The target is a DUF192 domain-containing protein from an unclassified Paenibacillus, possibly just one domain of it: MKLVLPESGHVVAEEVWVAATFYRRLKGLMFSSELPEGCCMYIRPCRSVHTFFMNYSIDVVHLDAKHRVVGLEQALAPGKIGTSFPNSESVIEFPAGSIERNALQVGSMVQFES

The starting design is a 63-residue minibinder: FDEDMTEEDYEDFKELVAQMARNPGDPVGAEVLRLVNGATEADEMTREEFEKVYKYMEELMNQ

Modelled complex:
């Protein structure tokens, strides 16, 4: 499953890891060495993320029910609880720098493609 | 516990709790270690202790 910007066809991530159970949403990226390039983690439902037991920063994108970006957290440091955003229902976690590299902004649409 | 937690998820959760307890330098790890009465291996922990950690984590994630 890929993540794309439907307006341009730009591929943001080649591989999307889904976390939808309590364990997988809690585990997230804990105790991992790195989020691999070209990968992201889609967490649903989710209103805020945590970076406990991580040793690298991530970018976080908050989505509403229609997969429109409603919040951005660039380079969220380890050991934090992220910010909540109005209308956020899910999040995507990316390697740090992904928001800037892919020009993601509040209002951007994203799409999951098989 | 969460009704959609599979047996495999539960076993994985127990090991995650042990990993957190072995990292008490993190404030979350220190609290987990306290909740499990100083145990650092999953087979040293009780179901009641795992349930306390589950509830703590659930509250933390819903802040």
């Amino acid at each position: 499953m890929k993540l794309v910007l439907p307006e341009s066809g730009h591929v943001v991530a080649e591989e999307v890891w889904v976390a939808a159970t309590f364990y997988r949403r809690l585990k997230g990226l804990m105790f991992s060495s790195e989020l691999p390039e070209g990968c992201c983690m889609y967490i649903r439902p989710c209103r805020s993320v945590h970076t406990f037991f991580m040793n690298y920063s991530i970018d976080v994108v908050h989505l509403d029910a229609k997969h429109r970006v409603v919040g951005l957290e660039q380079a969220l440091a380890p050991g934090k609880i992220g910010t909540s955003f109005p209308n956020s229902e899910s999040v995507i976690e990316f390697p740090a720098g992904s928001i800037e590299r892919n020009a993601l902004q509040v209002g951007s649409m994203v799409q999951f493609e098989s | 516990f969460d009704e959609d937690m599979t047996e495999e998820d539960y076993e994985d959760f127990k090991e995650l709790v042990a990993q957190m307890a072995r990292n008490p330098g993190d404030p979350v790890g220190a609290e987990v270690l306290r909740l499990v009465n100083g145990a650092t291996e999953a087979d040293e922990m009780t179901r009641e202790e795992f349930e306390k950690v589950y509830k703590y984590m659930e509250e933390l994630m819903n802040q």

The site is largely hydrophobic. A helical stretch of the target presents F22, Y23 and L26 beside the basic R25 and K27, while its loops supply M30, F31, F52 and F53, among others. All structures and binding effects here are computed, not measured. Mutations are always in the binder, and each trial is compared with the parent, the best design so far.

What happens when helix 1 takes D12V and M20W? The variant is predicted to bind far more weakly. In the parent, D12 lies against target Y23, and M20 against target M30, F31 and F53. The variant cannot be placed reliably, so crowding by the bulky tryptophan is only a guess, and valine's poor fit to helices may also count.

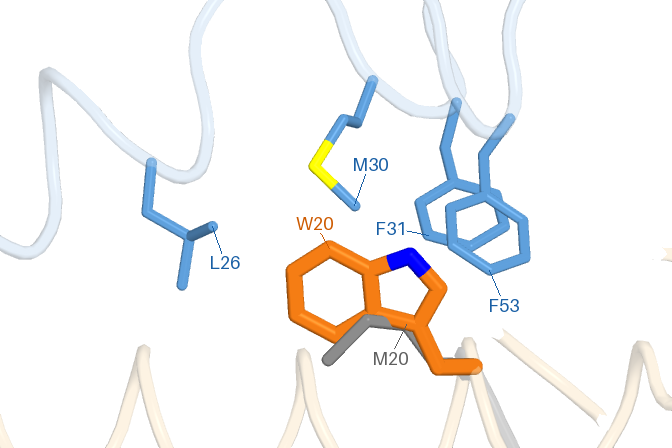
M20W overlaid on the parent's pose near target L26, M30, F31 and F53, with the old side chain gray, the new one orange and target residues blue. Each close-up shows one of several predicted models, with close polar atoms joined by dashes; the text follows the consensus of the predictions, so the two can differ.

How does the design fare with L16G in helix 1 and Y54R in helix 3? The pair is expected to reduce affinity. Binder L16 sits among target Y23, L26, K27, M30 and F31, and Y54 meets target F22. The new binding mode is uncertain, but glycine plausibly leaves a cavity, while arginine trades an aromatic contact for a charge.

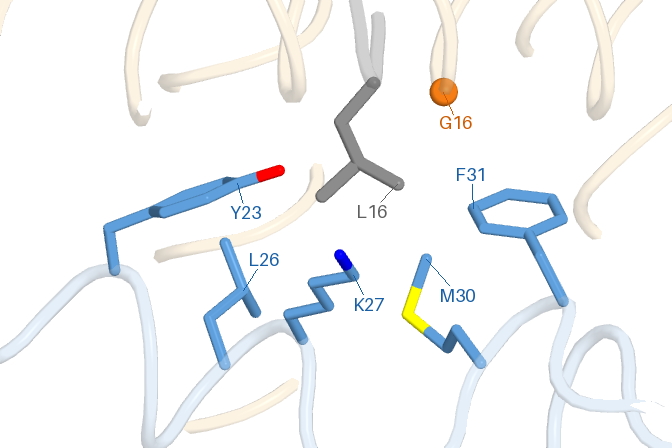
L16G with target Y23, L26, K27, M30 and F31.

What about D9S with L16F, both in helix 1? This variant is predicted to bind more weakly, with no dependable pose. Serine shortens the side chain that touches target Y23, and a rigid phenyl ring may fit badly where leucine nestles between target L26 and F31. Either mutation could be responsible.

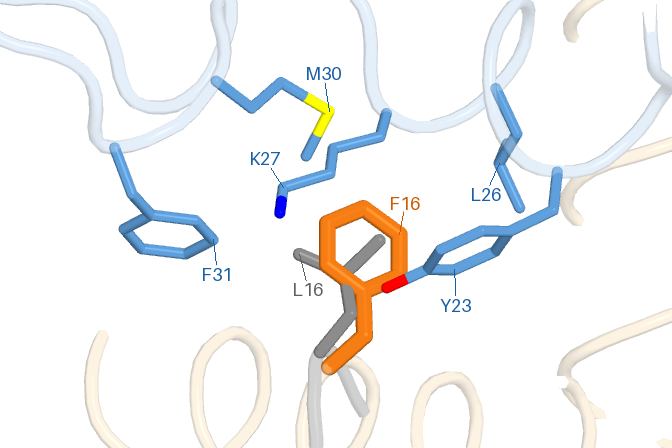
L16F with target Y23, L26, K27, M30 and F31.

What follows from M20L together with L60F in helix 3? Affinity is expected to fall. Both positions stay hydrophobic, M20 having faced target M30, F31 and F53, and L60 target F52. This suggests that shape matters as well as greasiness, though the modelled complex is too uncertain to show which position suffers.

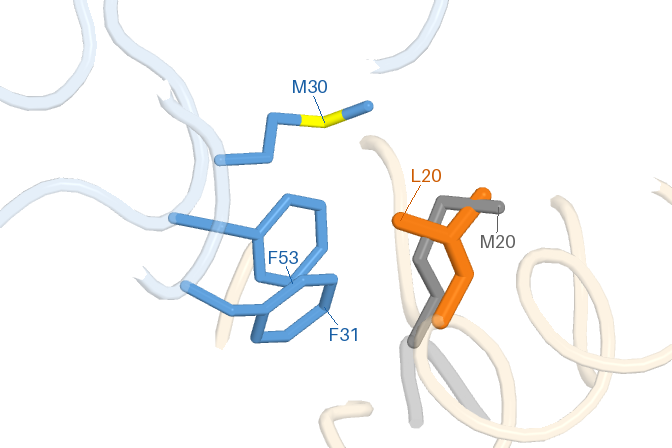
M20L with target M30, F31 and F53.

How do F13Y in helix 1 and E58D in helix 3 affect binding? Predicted affinity is about the same, and the parent is retained. Tyrosine rests on target L26 just as phenylalanine does, and D58 settles against target F22, which E58 only grazes. Binder M61 exchanges target R25 for H50, so the contacts shift without an evident net benefit.

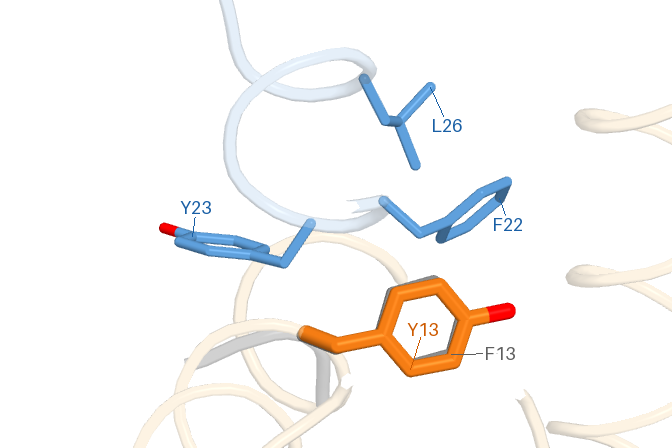
F13Y with target F22, Y23 and L26.

What if the mutations are M20K and E58Q? They are expected to reduce affinity sharply, and no clear binding mode emerges. Since E58 hardly reaches the target, the likelier cause is lysine, which would bring a charge into the nonpolar patch of target M30, F31 and F53. The trial does not separate the two.

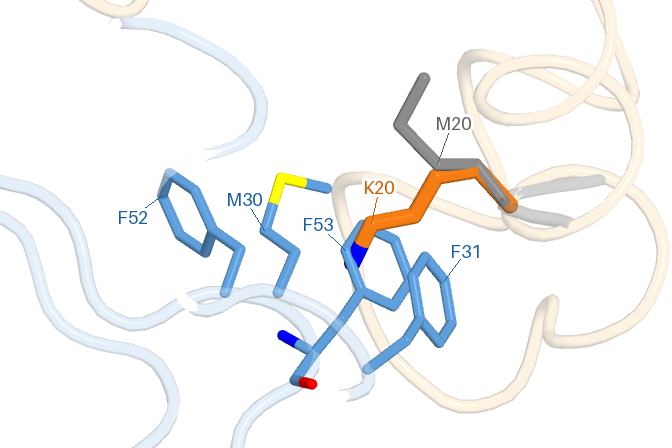
M20K overlaid on the parent's pose, with target M30, F31, F52 and F53.

What comes of D12N in helix 1 with M57R in helix 3? The variant is predicted to bind more tightly and becomes the parent. N12 keeps the contact with target Y23 while shedding a charge. R57 only brushes target R25 and L26, whereas methionine lies firmly against L26.

Elsewhere, binder D9 and F13 gain target F22, M20 loses target M30, and M61 leaves target F22 and R25 for S48. The benefit may lie in this resettling of the interface, but neither mutation can be credited alone.

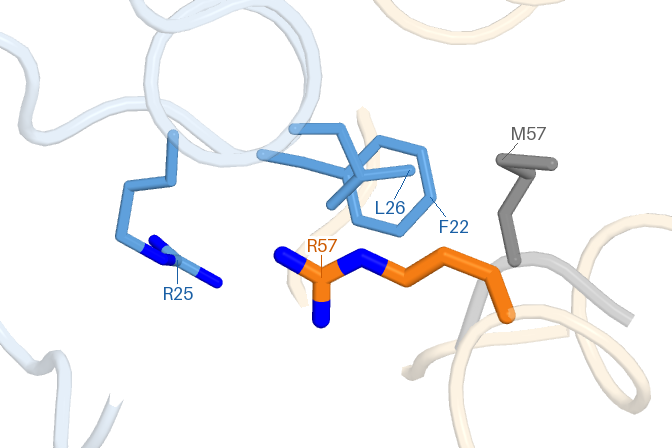
M57R with target F22, R25 and L26.

How does this parent respond to M20Q plus D26M, in the loop after helix 1? Binding is predicted to be much weaker. In the parent, M20 touches target F31 and F53, and D26 also meets target F53. No trustworthy pose is available, but glutamine's polar amide would probably suit those rings less well than methionine's thioether, and replacing aspartate may alter the loop.

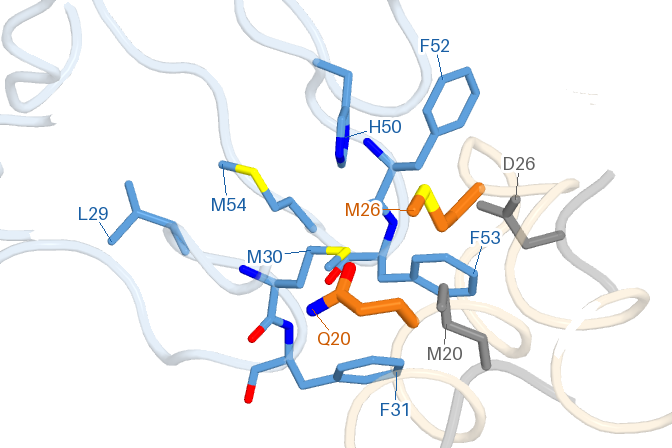
M20Q and D26M overlaid on the parent's pose, with target residues including M30, F31, F52 and F53.

What is the effect of F13L with M20Y? A large loss of affinity is expected, and the binder's placement becomes uncertain. Leucine removes the ring that lies against target F22 and L26, while tyrosine puts a rigid ring where flexible methionine meets target F31 and F53. Every replacement of M20 so far accompanies a predicted loss, which suggests a close fit, although each has a partner mutation.

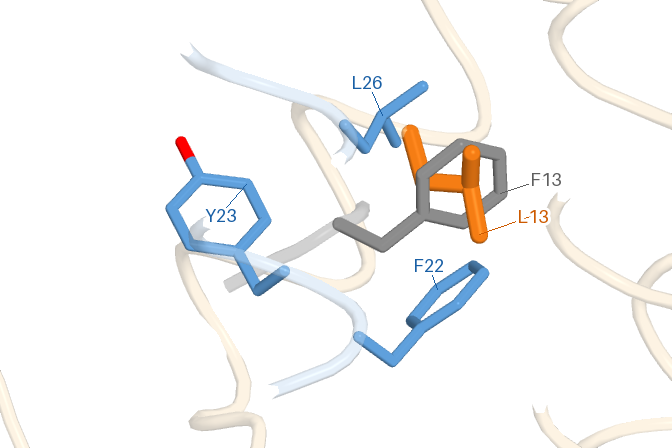
F13L with target F22, Y23 and L26.

What does F13Y do when paired with R22K, also in helix 1? The pair is expected to enhance affinity, and both mutations are carried forward. Y13 keeps phenylalanine's contacts with target F22 and L26, and binder position 22 has no lasting contact before or after. The contacts do not explain the gain. F13Y with E58D is neutral in the starting design, so the background or the partner mutation may matter.

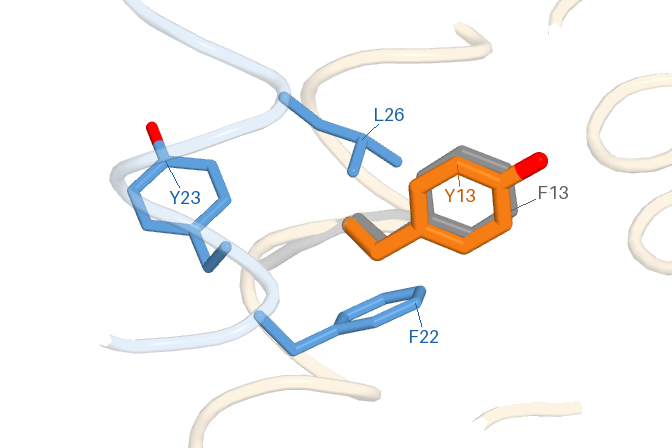
F13Y with target F22, Y23 and L26.

What happens with the reversal Y13F alongside V28I in helix 2? The variant is predicted to bind more weakly. Position 13 still touches target F22 and L26, and position 28 still touches target F52 and F53, so the contacts offer no explanation. A useful tyrosine hydroxyl would fit the result, but so would a cost from isoleucine.

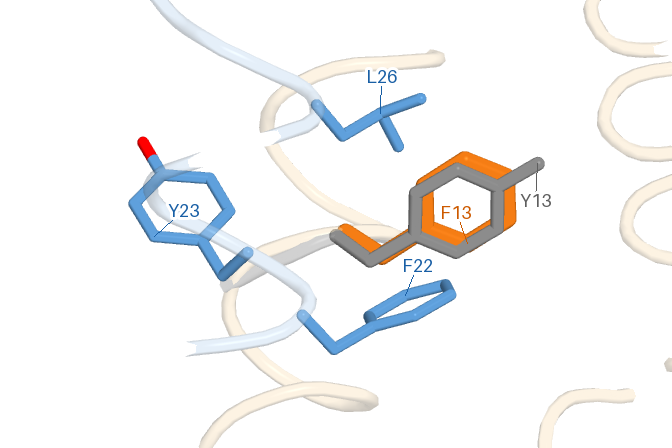
Y13F with target F22, Y23 and L26.

How do Q19V in helix 1 and M61N in helix 3 compare with the parent? They are expected to reduce affinity greatly. Binder Q19 lies on target F31, and M61 now rests along target S48, V49 and H50. The new contacts cannot be assigned, but short, polar asparagine may fail to cover that loop, and valine may fall short of target F31 or destabilize its own helix.

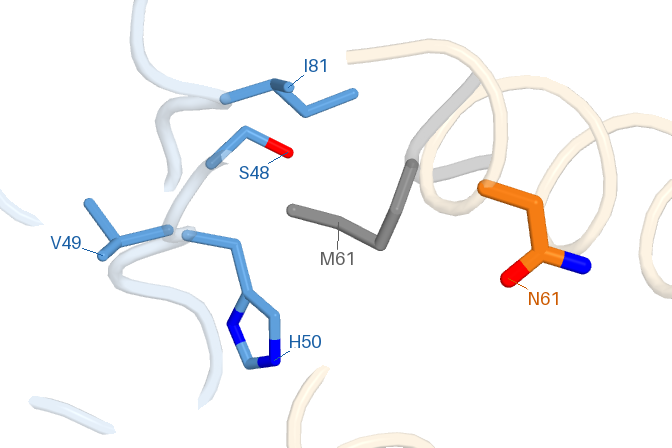
M61N overlaid on the parent's pose, with target S48, V49, H50 and I81.

What results from L16V with D26E? The variant is predicted to bind far more weakly and has no well-defined pose. Valine probably cannot fill leucine's place among target Y23, L26, K27, M30 and F31, in keeping with the glycine and phenylalanine trials. Glutamate may add to the loss by extending a negative charge beside target F53.

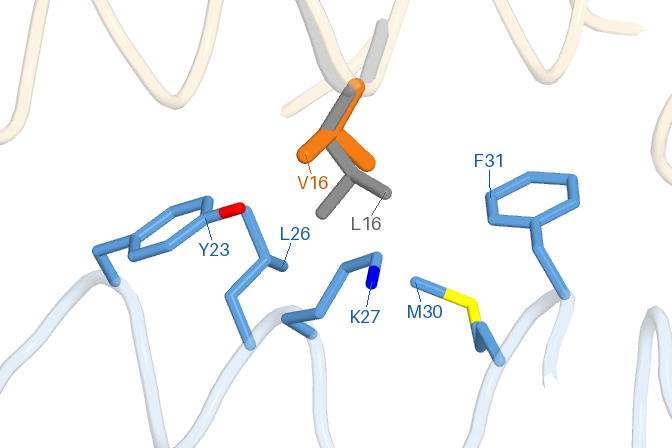
L16V with target Y23, L26, K27, M30 and F31.

What if neighbouring positions change together, as N12E and Y13F? Predicted affinity drops steeply. E12 still touches target Y23, but F13 keeps only target L26 and loses F22. The parent's salt bridge from binder D2 to target R25 also disappears, as does the contact of binder Y54 with target L26. Two local changes thus appear to loosen the wider hold on the target's helix.

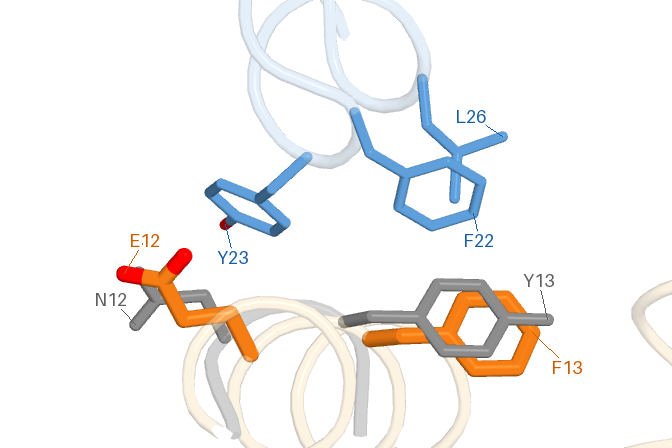
N12E and Y13F with target F22, Y23 and L26.

Where do D2T, in the N-terminal loop, and D9F lead? They are expected to reduce affinity severely. Both aspartates touch target F22 in the parent. D2 also pairs with target R25, and D9 lies against target Y23 and hydrogen-bonds to its backbone. The variant's pose is unresolved, but threonine lacks the charge and phenylalanine's side chain cannot make that hydrogen bond, which could account for the loss.

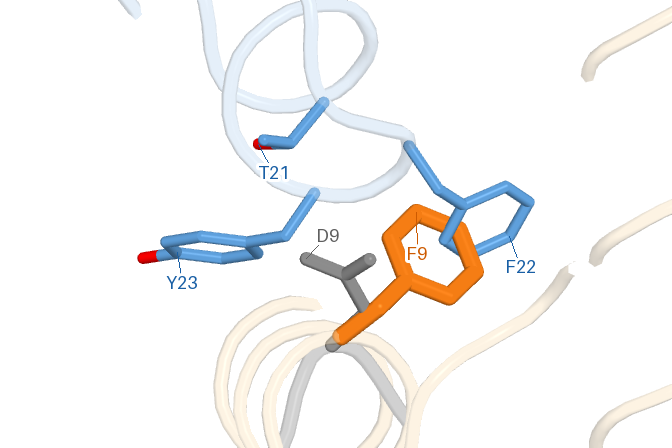
D9F overlaid on the parent's pose, with target T21, F22 and Y23.

How does the design fare with D26H and V28Y? It is predicted to bind more tightly, and both mutations are kept. Where D26 touches only target F53, H26 reaches target F52 as well and hydrogen-bonds to the F53 backbone. Y28 meets the same target phenylalanines as valine but offers a broader surface, and binder M20 regains target M30. Aromatic packing and the new hydrogen bond plausibly help, though each mutation's share is unknown.

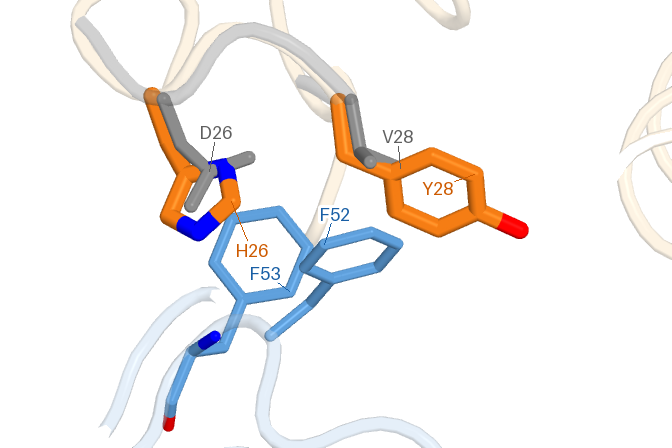
D26H and V28Y with target F52 and F53.

The best design overall carries D12N, F13Y, R22K, D26H, V28Y and M57R, and is predicted to bind far more tightly than the start, with a confidently modelled interface: FDEDMTEEDYENYKELVAQMAKNPGHPYGAEVLRLVNGATEADEMTREEFEKVYKYREELMNQ

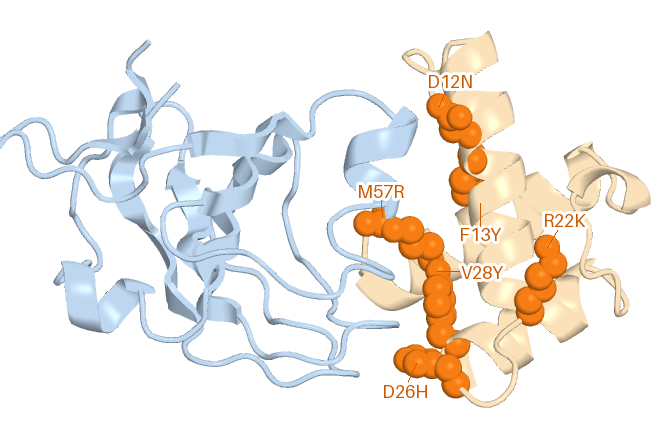
The final complex, with the target pale blue, the binder pale orange and side chains that differ from the start as orange spheres.

For this target, the predictions favor a closely fitted hydrophobic centre: binder L16 between the target's helix and its M30 and F31, and flexible M20 against target M30, F31 and F53. Around it they favor rings, with binder Y13 and Y54 on target F22 and L26, and H26 and Y28 on target F52 and F53. At the edges they favor aspartates at binder positions 2 and 9, for target R25 and the Y23 backbone, neutral N12 beside target Y23, and a long nonpolar M61 along target S48 to H50 and I81.

They disfavor shrinking or enlarging binder L16, making position 20 branched, aromatic, polar or charged, and giving up the polar anchors at positions 2 and 9. Because every trial changes two residues, these preferences for individual positions remain inferences.